# Changing a minibinder against a Bacillota DUF4259 protein

The target is a DUF4259 domain-containing protein from Bacillota.

Target sequence: MGCWGITAFESDTGLDTVDFIRSKLPENGMLELEKIIEEMRQKEWCVPEVTDLASHTGPMALAEMIVKFQDEDISDMDYDGEWAANQNKFSKVKSFTVTGESVQWLRNYLAHALGCIKEEAELAANSDRKWGGWFEEEDWNGWQEHMSMLISRMDSILMSQEDDLIPSKEQTSGPVMGEIS

Starting binder sequence: SKLSLLFMVVLGKGEEFLFKVRDEDTGEVKTYNIKREEIDSYPDDLRELVKKNVEAWDKFRASN

Folding the sequences together gives this model.
Amino acid sequence: MGCWGITAFESDTGLDTVDFIRSKLPENGMLELEKIIEEMRQKEWCVPEVTDLASHTGPMALAEMIVKFQDEDISDMDYDGEWAANQNKFSKVKSFTVTGESVQWLRNYLAHALGCIKEEAELAANSDRKWGGWFEEEDWNGWQEHMSMLISRMDSILMSQEDDLIPSKEQTSGPVMGEIS
Amino acid sequence: SKLSLLFMVVLGKGEEFLFKVRDEDTGEVKTYNIKREEIDSYPDDLRELVKKNVEAWDKFRASN
């Protein structure tokens, strides 16, 4: 379907996904992603099977949005500023909440889809067939790097559960040290 | 100082949270891994931000 770049915002389905999410933006700016993700996962147009040779730009758009909020780089998300109503602008989002389970699902989805597409590209090359994907052949390497970056960013969120990322939170040794506070 | 939440990840079915917080006076961004049982141990401004958002999550969960 229509893709004109390597990002989800450069695709018809990616922009349709952005519009879907926009329709769910809260008036108070506290975005609860969990229910939106649940709805997306039940819509084949947005979240196809990972083995489909689809662009998978719906889940990509969700991941890109999460990354953009993490990086505070959301200015291009309101690309139609005059068209969007005040309550349909990402700039009005003050914070968002997601669960580790949903981030894990998204990460696994992207990784699996990337693997399936790479396998299909290898099969086509080994069979002297042209890869008939949804982006220009010249964008193939850039797209793979973009997908890998998104996967890595989801992994970074998940790794926070196992690593202490609280610089101001003191970690105390267990009682094995025998100290009494 | 004035703190704002950039995002929150709910962990362990709501027993632990990852908070990414911006200090609006300095522009500094810090990430905190906060256990529900430890919320009251934080300085006043961070504690109030965390309590507000955890309560909002609890309400959301109770409705869904």
């Amino acid at each position: 379907m229509g893709c004109w770049g390597i990002t989800a915002f450069e695709s018809d389905t990616g922009l349709d996904t952005v519009d879907f999410i926009r329709s769910k933006l809260p008036e108070n700016g506290m975005l609860e992603l969990e229910k939106i993700i649940e709805e997306m996962r039940q819509k084949e147009w947005c979240v196809p099977e990972v083995t489909d040779l689809a662009s998978h730009t719906g889940p990509m758009a969700l991941a890109e949005m999460i990354v953009k909020f993490q990086d505070e780089d959301i200015s291009d998300m309101d690309y139609d500023g005059e068209w969007a109503a005040n309550q349909n602008k990402f700039s009005k989002v003050k914070s968002f909440t997601v669960t580790g389970e949903s981030v894990q699902w998204l990460r696994n989805y992207l990784a699996h889809a990337l693997g399936c597409i790479k396998e299909e590209a290898e099969l086509a090359a080994n069979s002297d067939r042209k890869w008939g994907g949804w982006f220009e052949e010249e964008d193939w390497n850039g797209w793979q790097e973009h997908m890998s970056m998104l996967i890595s960013r989801m992994d970074s969120i998940l790794m926070s559960q196992e690593d202490d990322l609280i610089p101001s939170k003191e970690q105390t040794s267990g009682p094995v040290m025998g100290e009494i506070s | 100082s004035k703190l704002s939440l950039l995002f929150m990840v709910v962990l362990g079915k709501g027993e632990e949270f990852l908070f990414k917080v911006r200090d609006e006076d300095t522009g500094e961004v810090k990430t905190y891994n906060i256990k529900r049982e430890e919320i009251d141990s934080y300085p006043d401004d961070l504690r109030e931000l965390v309590k507000k958002n955890v309560e909002a999550w609890d309400k959301f969960r109770a409705s869904n």

Nothing here rests on a binding measurement: every structure and outcome is a computed prediction.

## Variant 1: V9W

Binder V9, in the first strand, rests against target V98 and I157. What happens when this small hydrophobic side chain becomes tryptophan?

Result: The variant scores below its parent, the best design so far, which here is the starting binder. It cannot be placed reliably on the target, so its contacts are unknown. A plausible reading is that the space beside V98 and I157 is too tight for an indole ring.

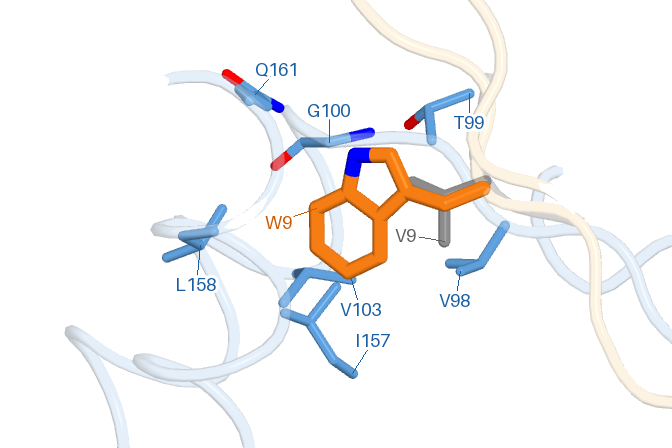
V9W laid onto the parent's pose near target V98 and I157, with the old side chain gray, the new one orange and target residues blue. Throughout, dashed lines are the polar contacts of just the one model drawn; the text follows the consensus of the predictions, so the two can differ.

## Variant 2: L18P

In the binder's second strand, L18 touches target S160. How does proline fare in its place?

Result: The change is computed to be unfavorable, and no trustworthy pose emerges. Proline lacks the amide hydrogen used in strand pairing and restricts the backbone, so it may disturb the binder's own sheet.

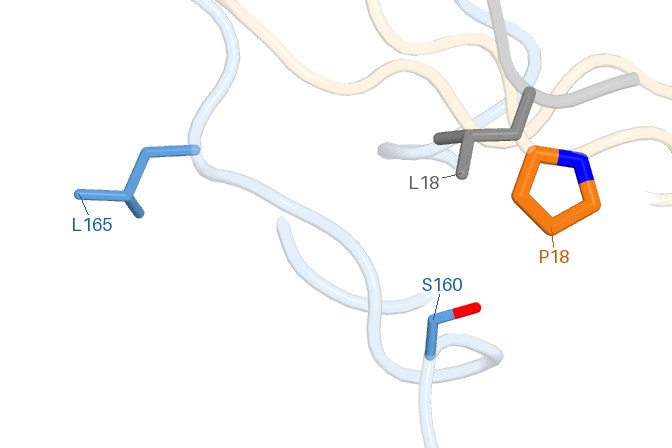
L18P with target S160 and L165.

## Variant 3: F7R and L18Y

Binder F7, in the first strand, lies against target Q70 and F96, while binder L18 meets target S160. What do arginine at 7 and tyrosine at 18 do together?

Result: This variant ranks lower, and its placement is uncertain. Burying a charge beside the ring of F96 could be costly, but the bulkier tyrosine may also contribute.

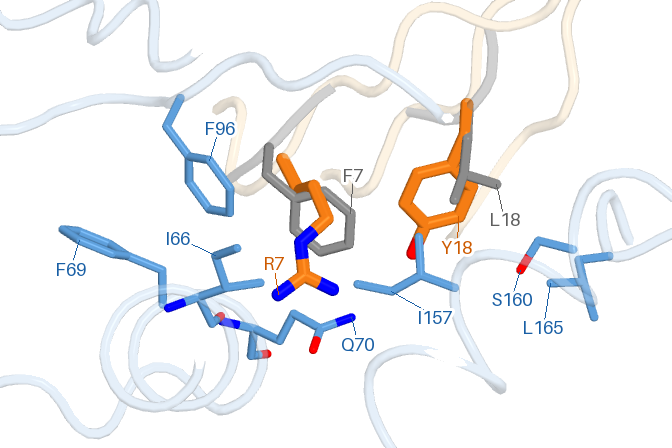
F7R and L18Y laid onto the parent's pose near target Q70, F96 and S160.

## Variant 4: Y32L

Y32, in the binder's third strand, leans on target I166. Does exchanging its ring for leucine matter?

Result: The variant ranks about level with the parent, which is kept. L32 finds no lasting partner on the target, and binder Y42 loses its contact with target K169. Both lost contacts therefore seem dispensable.

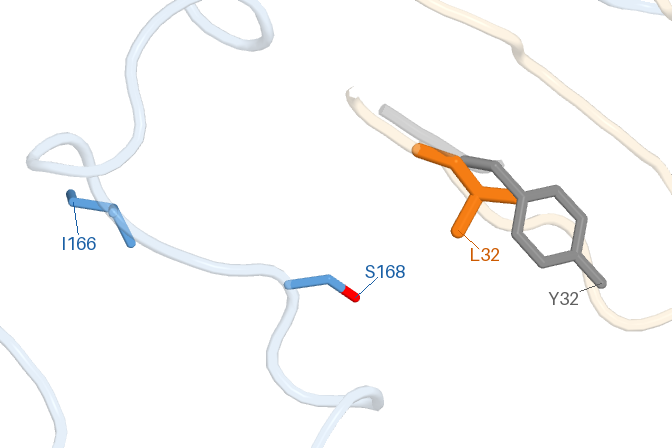
Y32L with target I166 and S168.

## Variant 5: Y42L

Binder Y42 sits in a loop and, in the parent, lies along target K169. What is the effect of leucine here?

Result: The ranking hardly moves, and the parent stays. L42 makes no consistent target contact, the binder shifts, and binder W57 parts from target T99. Again, the contact with K169 appears to contribute little.

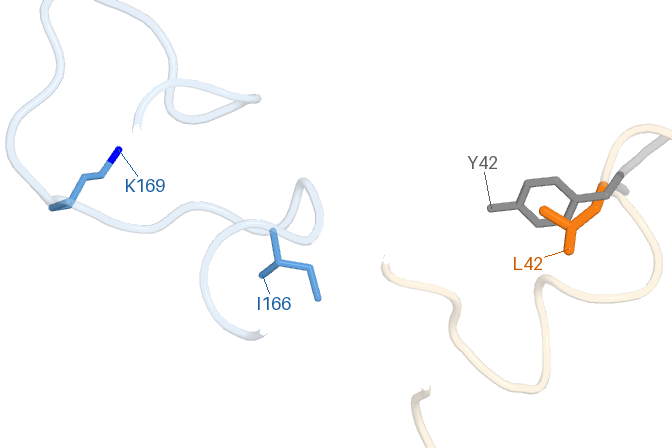
Y42L with target I166 and K169.

## Variant 6: F60M

F60, in the binder's second helix, covers target E32, E34 and K35. How does a flexible methionine compare with the ring?

Result: The change is computed to be roughly neutral and is not carried forward. Of those partners, M60 keeps only E32. Glutamate and lysine have nonpolar stems beneath their charges, and methionine may cover enough of this surface to stand in.

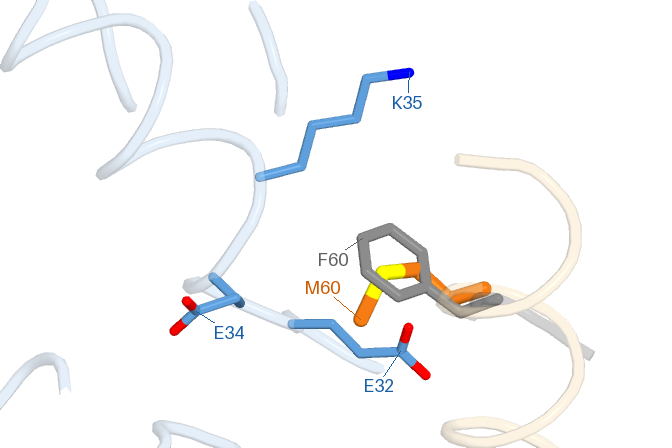
F60M with target E32, E34 and K35.

## Variant 7: V9E and V29S

Binder V9 contacts target V98 and I157, while binder V29, in the third strand, only grazes target E72. What follows when they become glutamate and serine, respectively?

Result: The variant is a poorer predicted binder, with no dependable pose. A carboxylate would be ill suited to the hydrophobic neighbors of position 9, although its effect cannot be separated from that of V29S.

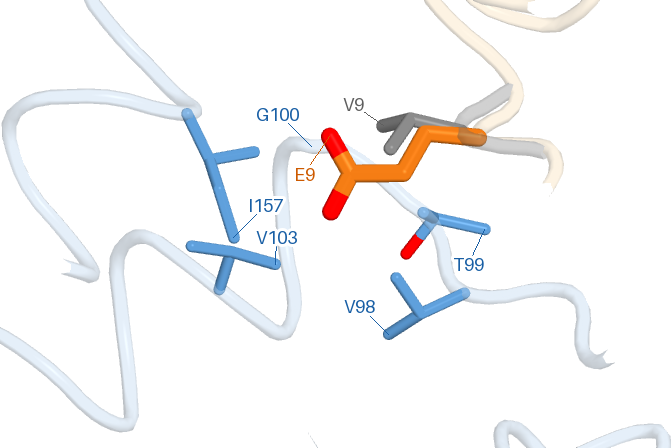
V9E laid onto the parent's pose near target V98, V103 and I157.

## Variant 8: V29T

This time binder V29, with its faint contact to target E72, changes alone. What does threonine, similar in shape but carrying a hydroxyl, do here?

Result: It scores far above the parent, and V29T is carried forward. T29 still only grazes E72, and binder Y42 loses its contact with target K169. The contacts do not explain so large a gain.

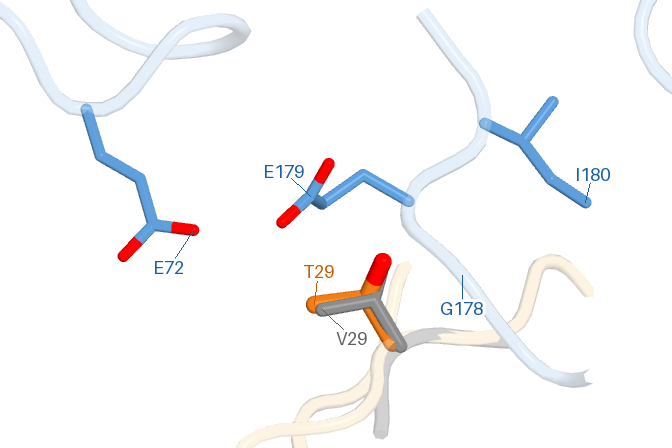
V29T, with the old binder laid onto the new pose, near target E72, E179 and I180.

## Variant 9: F60A

In the new parent, binder F60 still spans target E32, E34 and K35. What if its side chain is cut back to alanine's methyl group?

Result: The variant ranks far lower. A60 just brushes E32 and K35, the binder moves, and binder F7 picks up target I66 and F69. In this parent, at least, bulk at position 60 may help hold the helix against the target.

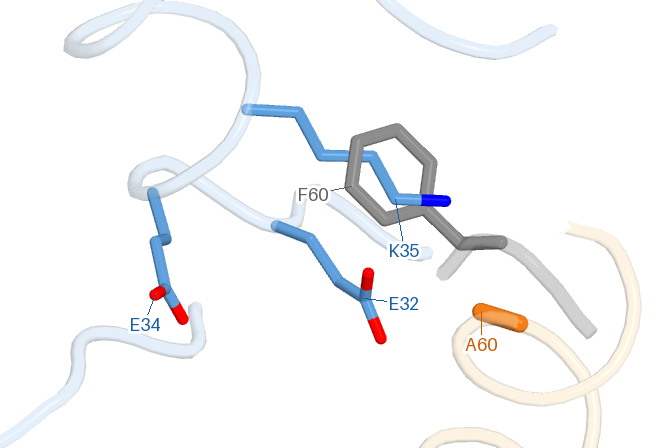
F60A with target E32, E34 and K35.

## Variant 10: K30R and T31N

Neither K30 nor T31, both in the binder's third strand, has a persistent target contact. Do arginine at 30 and asparagine at 31 make a difference?

Result: The pair is computed to be strongly unfavorable. R30 still has no regular partner, and N31 only skims target I180. The pose changes, with binder F7 gaining target I66 and binder L5 losing target S95. The cost may be indirect, and this variant cannot assign it to either change.

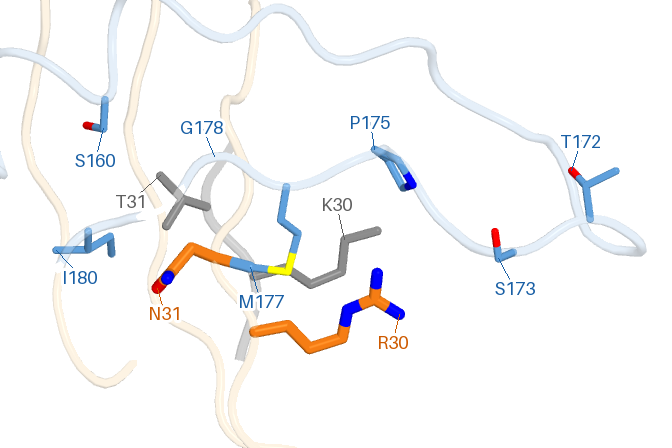
K30R and T31N with target S160, M177 and I180 among the residues drawn.

## Variant 11: F60L and N64D

Binder F60 lies over target E32, E34 and K35, and the binder's last residue, N64, lightly touches K35. How do leucine at 60 and a negatively charged aspartate at 64 fare?

Result: The variant scores below the parent. D64 forms a salt bridge with K35, L60 keeps E32 and K35 but loses E34, and binder L18 gains contact with target S160. An exposed salt bridge often yields little because water competes for both charges, so it may not offset the lost ring. Neither change is isolated here.

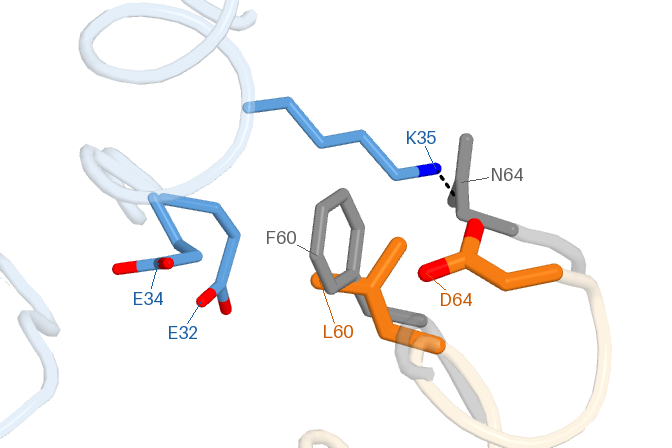
F60L and N64D with target E32, E34 and K35.

## Variant 12: T31N

Binder T31 has no stable target contact in the parent. What does asparagine do there when binder K30 is left alone?

Result: This is a much poorer predicted binder. N31 makes only glancing contact with target E162 and D164, the pose shifts, and binder F7 gains target V98. T31N alone is thus enough for a large loss in this parent. Threonine favors strands more than asparagine does, which may matter when the asparagine finds no firm partner in return.

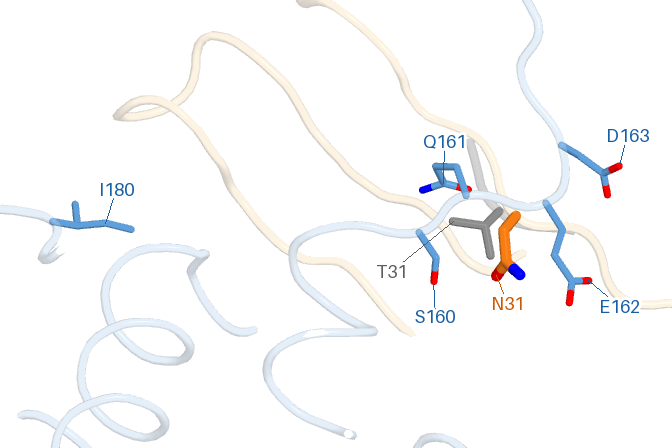
T31N with target S160, Q161, E162, D163 and I180.

## Variant 13: L6T

Binder L6, in the first strand, touches target E72 and shares a backbone hydrogen bond with target F96. How does the shorter, more polar threonine compare?

Result: It ranks lower. T6 keeps the backbone bond but loses E72. As the binder shifts, its F7 gains target I66 and F69 and its K20 forms a salt bridge with E72, while its L5 and W57 leave target S95 and T97, respectively. The lost packing seems to outweigh the additions.

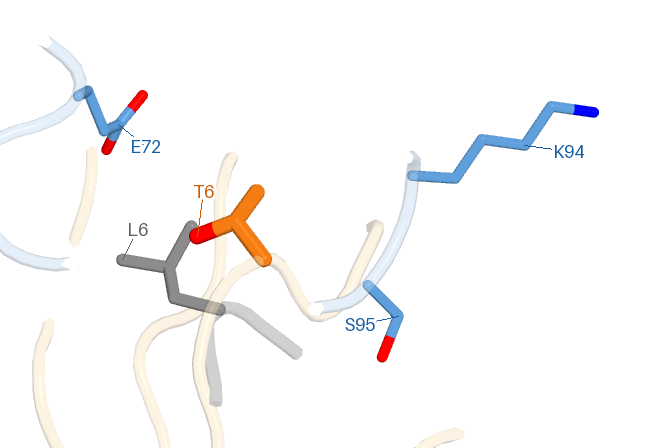
L6T with target E72, K94 and S95.

## Variant 14: F7M

Binder F7 sits against target Q70 and F96. What happens with methionine, which is also nonpolar but slimmer and more flexible?

Result: The change is computed to be strongly favorable, and F7M joins V29T in the parent. M7 contacts target F96 and I157 in an adjusted pose, and binder L6 lets go of target E72. A pliable chain may fit this hydrophobic patch more comfortably than a rigid ring.

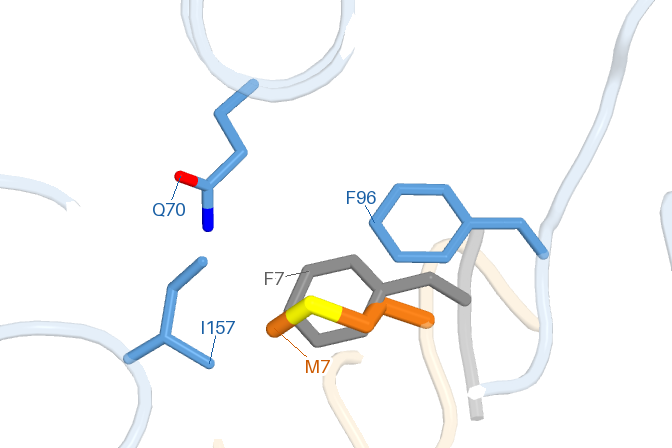
F7M with target Q70, F96 and I157.

## Variant 15: S41K and F60A

S41, in the binder's first helix, has no regular target partner, and binder F60 now rests on target E34 and K35. What comes of lysine at 41 together with alanine at 60?

Result: The variant scores about the same, so the parent is kept. K41 does not engage the target, A60 merely grazes target E32, and the pose shifts. F60A was very costly earlier. Either M7 makes the ring less necessary or K41 compensates, perhaps, but the contacts do not settle it.

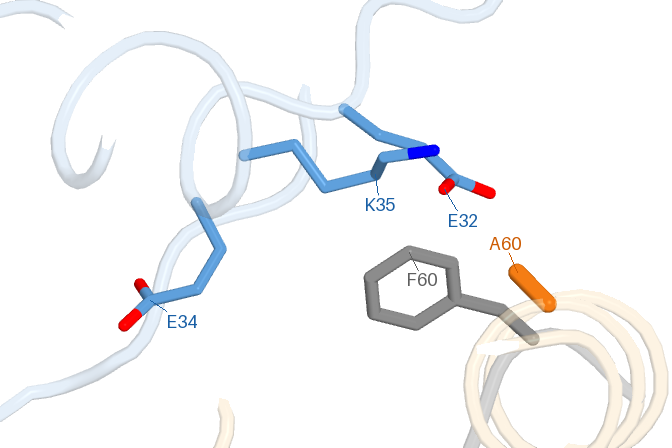
F60A with target E32, E34 and K35.

## Variant 16: L11F and T31N

Binder L11, in the first strand, just reaches target G100, and binder T31 now brushes target S160, Q161 and D163. How do phenylalanine at 11 and asparagine at 31 fare together?

Result: The variant is a better predicted binder, and both changes are kept. F11 settles against G100, whose lack of a side chain can leave room for a ring, and N31 hydrogen-bonds to target D164. In the shifted pose, binder V9 regains target V98 and I157, binder K20 bonds to the backbone of target Q70, and binder M7 leaves I157.

Asparagine now has a partner it lacked in the variants where it scored poorly, which may explain the difference. Positions 7 and 11 have also changed since then, however, and neither new change can be credited alone.

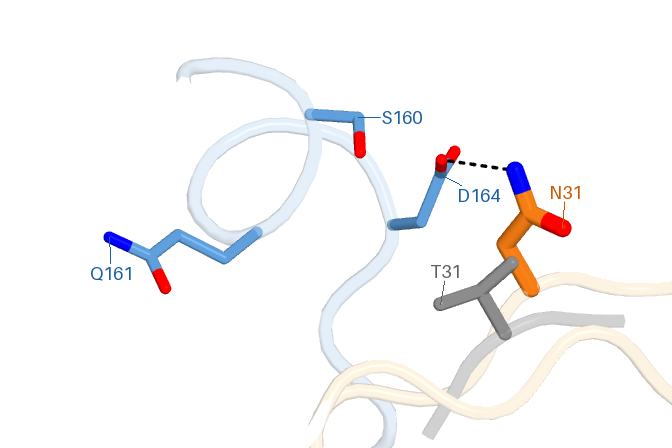
T31N with target S160, Q161 and D164.

## The final design

Variant 16 is the best overall. It carries F7M, L11F, V29T and T31N, and ranks far higher than the starting binder, with a confidently predicted interface.

Final binder sequence: SKLSLLMMVVFGKGEEFLFKVRDEDTGETKNYNIKREEIDSYPDDLRELVKKNVEAWDKFRASN

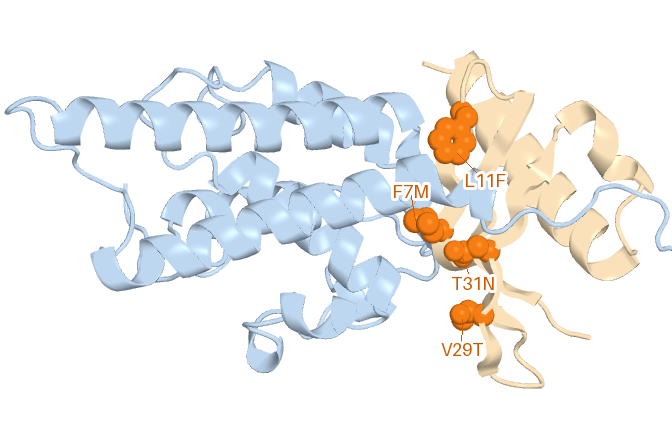
The whole final complex, with the target pale blue, the binder pale orange and the side chains that differ from the start as orange spheres.

## What this target wants from a binder

The predictions favor a binder whose first strand pairs with a target strand. The backbones of binder L6, M8 and V10 hydrogen-bond along target F96, V98 and G100, while binder L5, M8 and V10 lie against target S95, T97 and T99.

Along this binder strand, the preferred side chains are nonpolar: leucine at 6, a flexible methionine at 7 beside target Q70 and F96, and a compact valine at 9 against target V98 and I157. Phenylalanine at 11 is favored together with asparagine at 31, which reaches target D164.

Around the strand, binder K20 bonds to the backbone of target Q70, and binder R22 forms a salt bridge with target E72. Binder W57 covers target E34, T97 and T99, though no variant tests these three binder positions. Binder F60 meets target E32 and E34, and its ring is the safer choice, although its importance varies with the surrounding sequence. Threonine is strongly favored over valine at binder position 29 for reasons that remain unclear, while 32 and 42 tolerate leucine.

The predictions argue against tryptophan at 9, proline at 18, threonine at 6 and asparagine at 31 without a polar partner. Charges at 7 and 9 also look unwise, though each appears only alongside another change. An added salt bridge is no guarantee of a higher rank, and a change judged in one parent may need judging again in the next.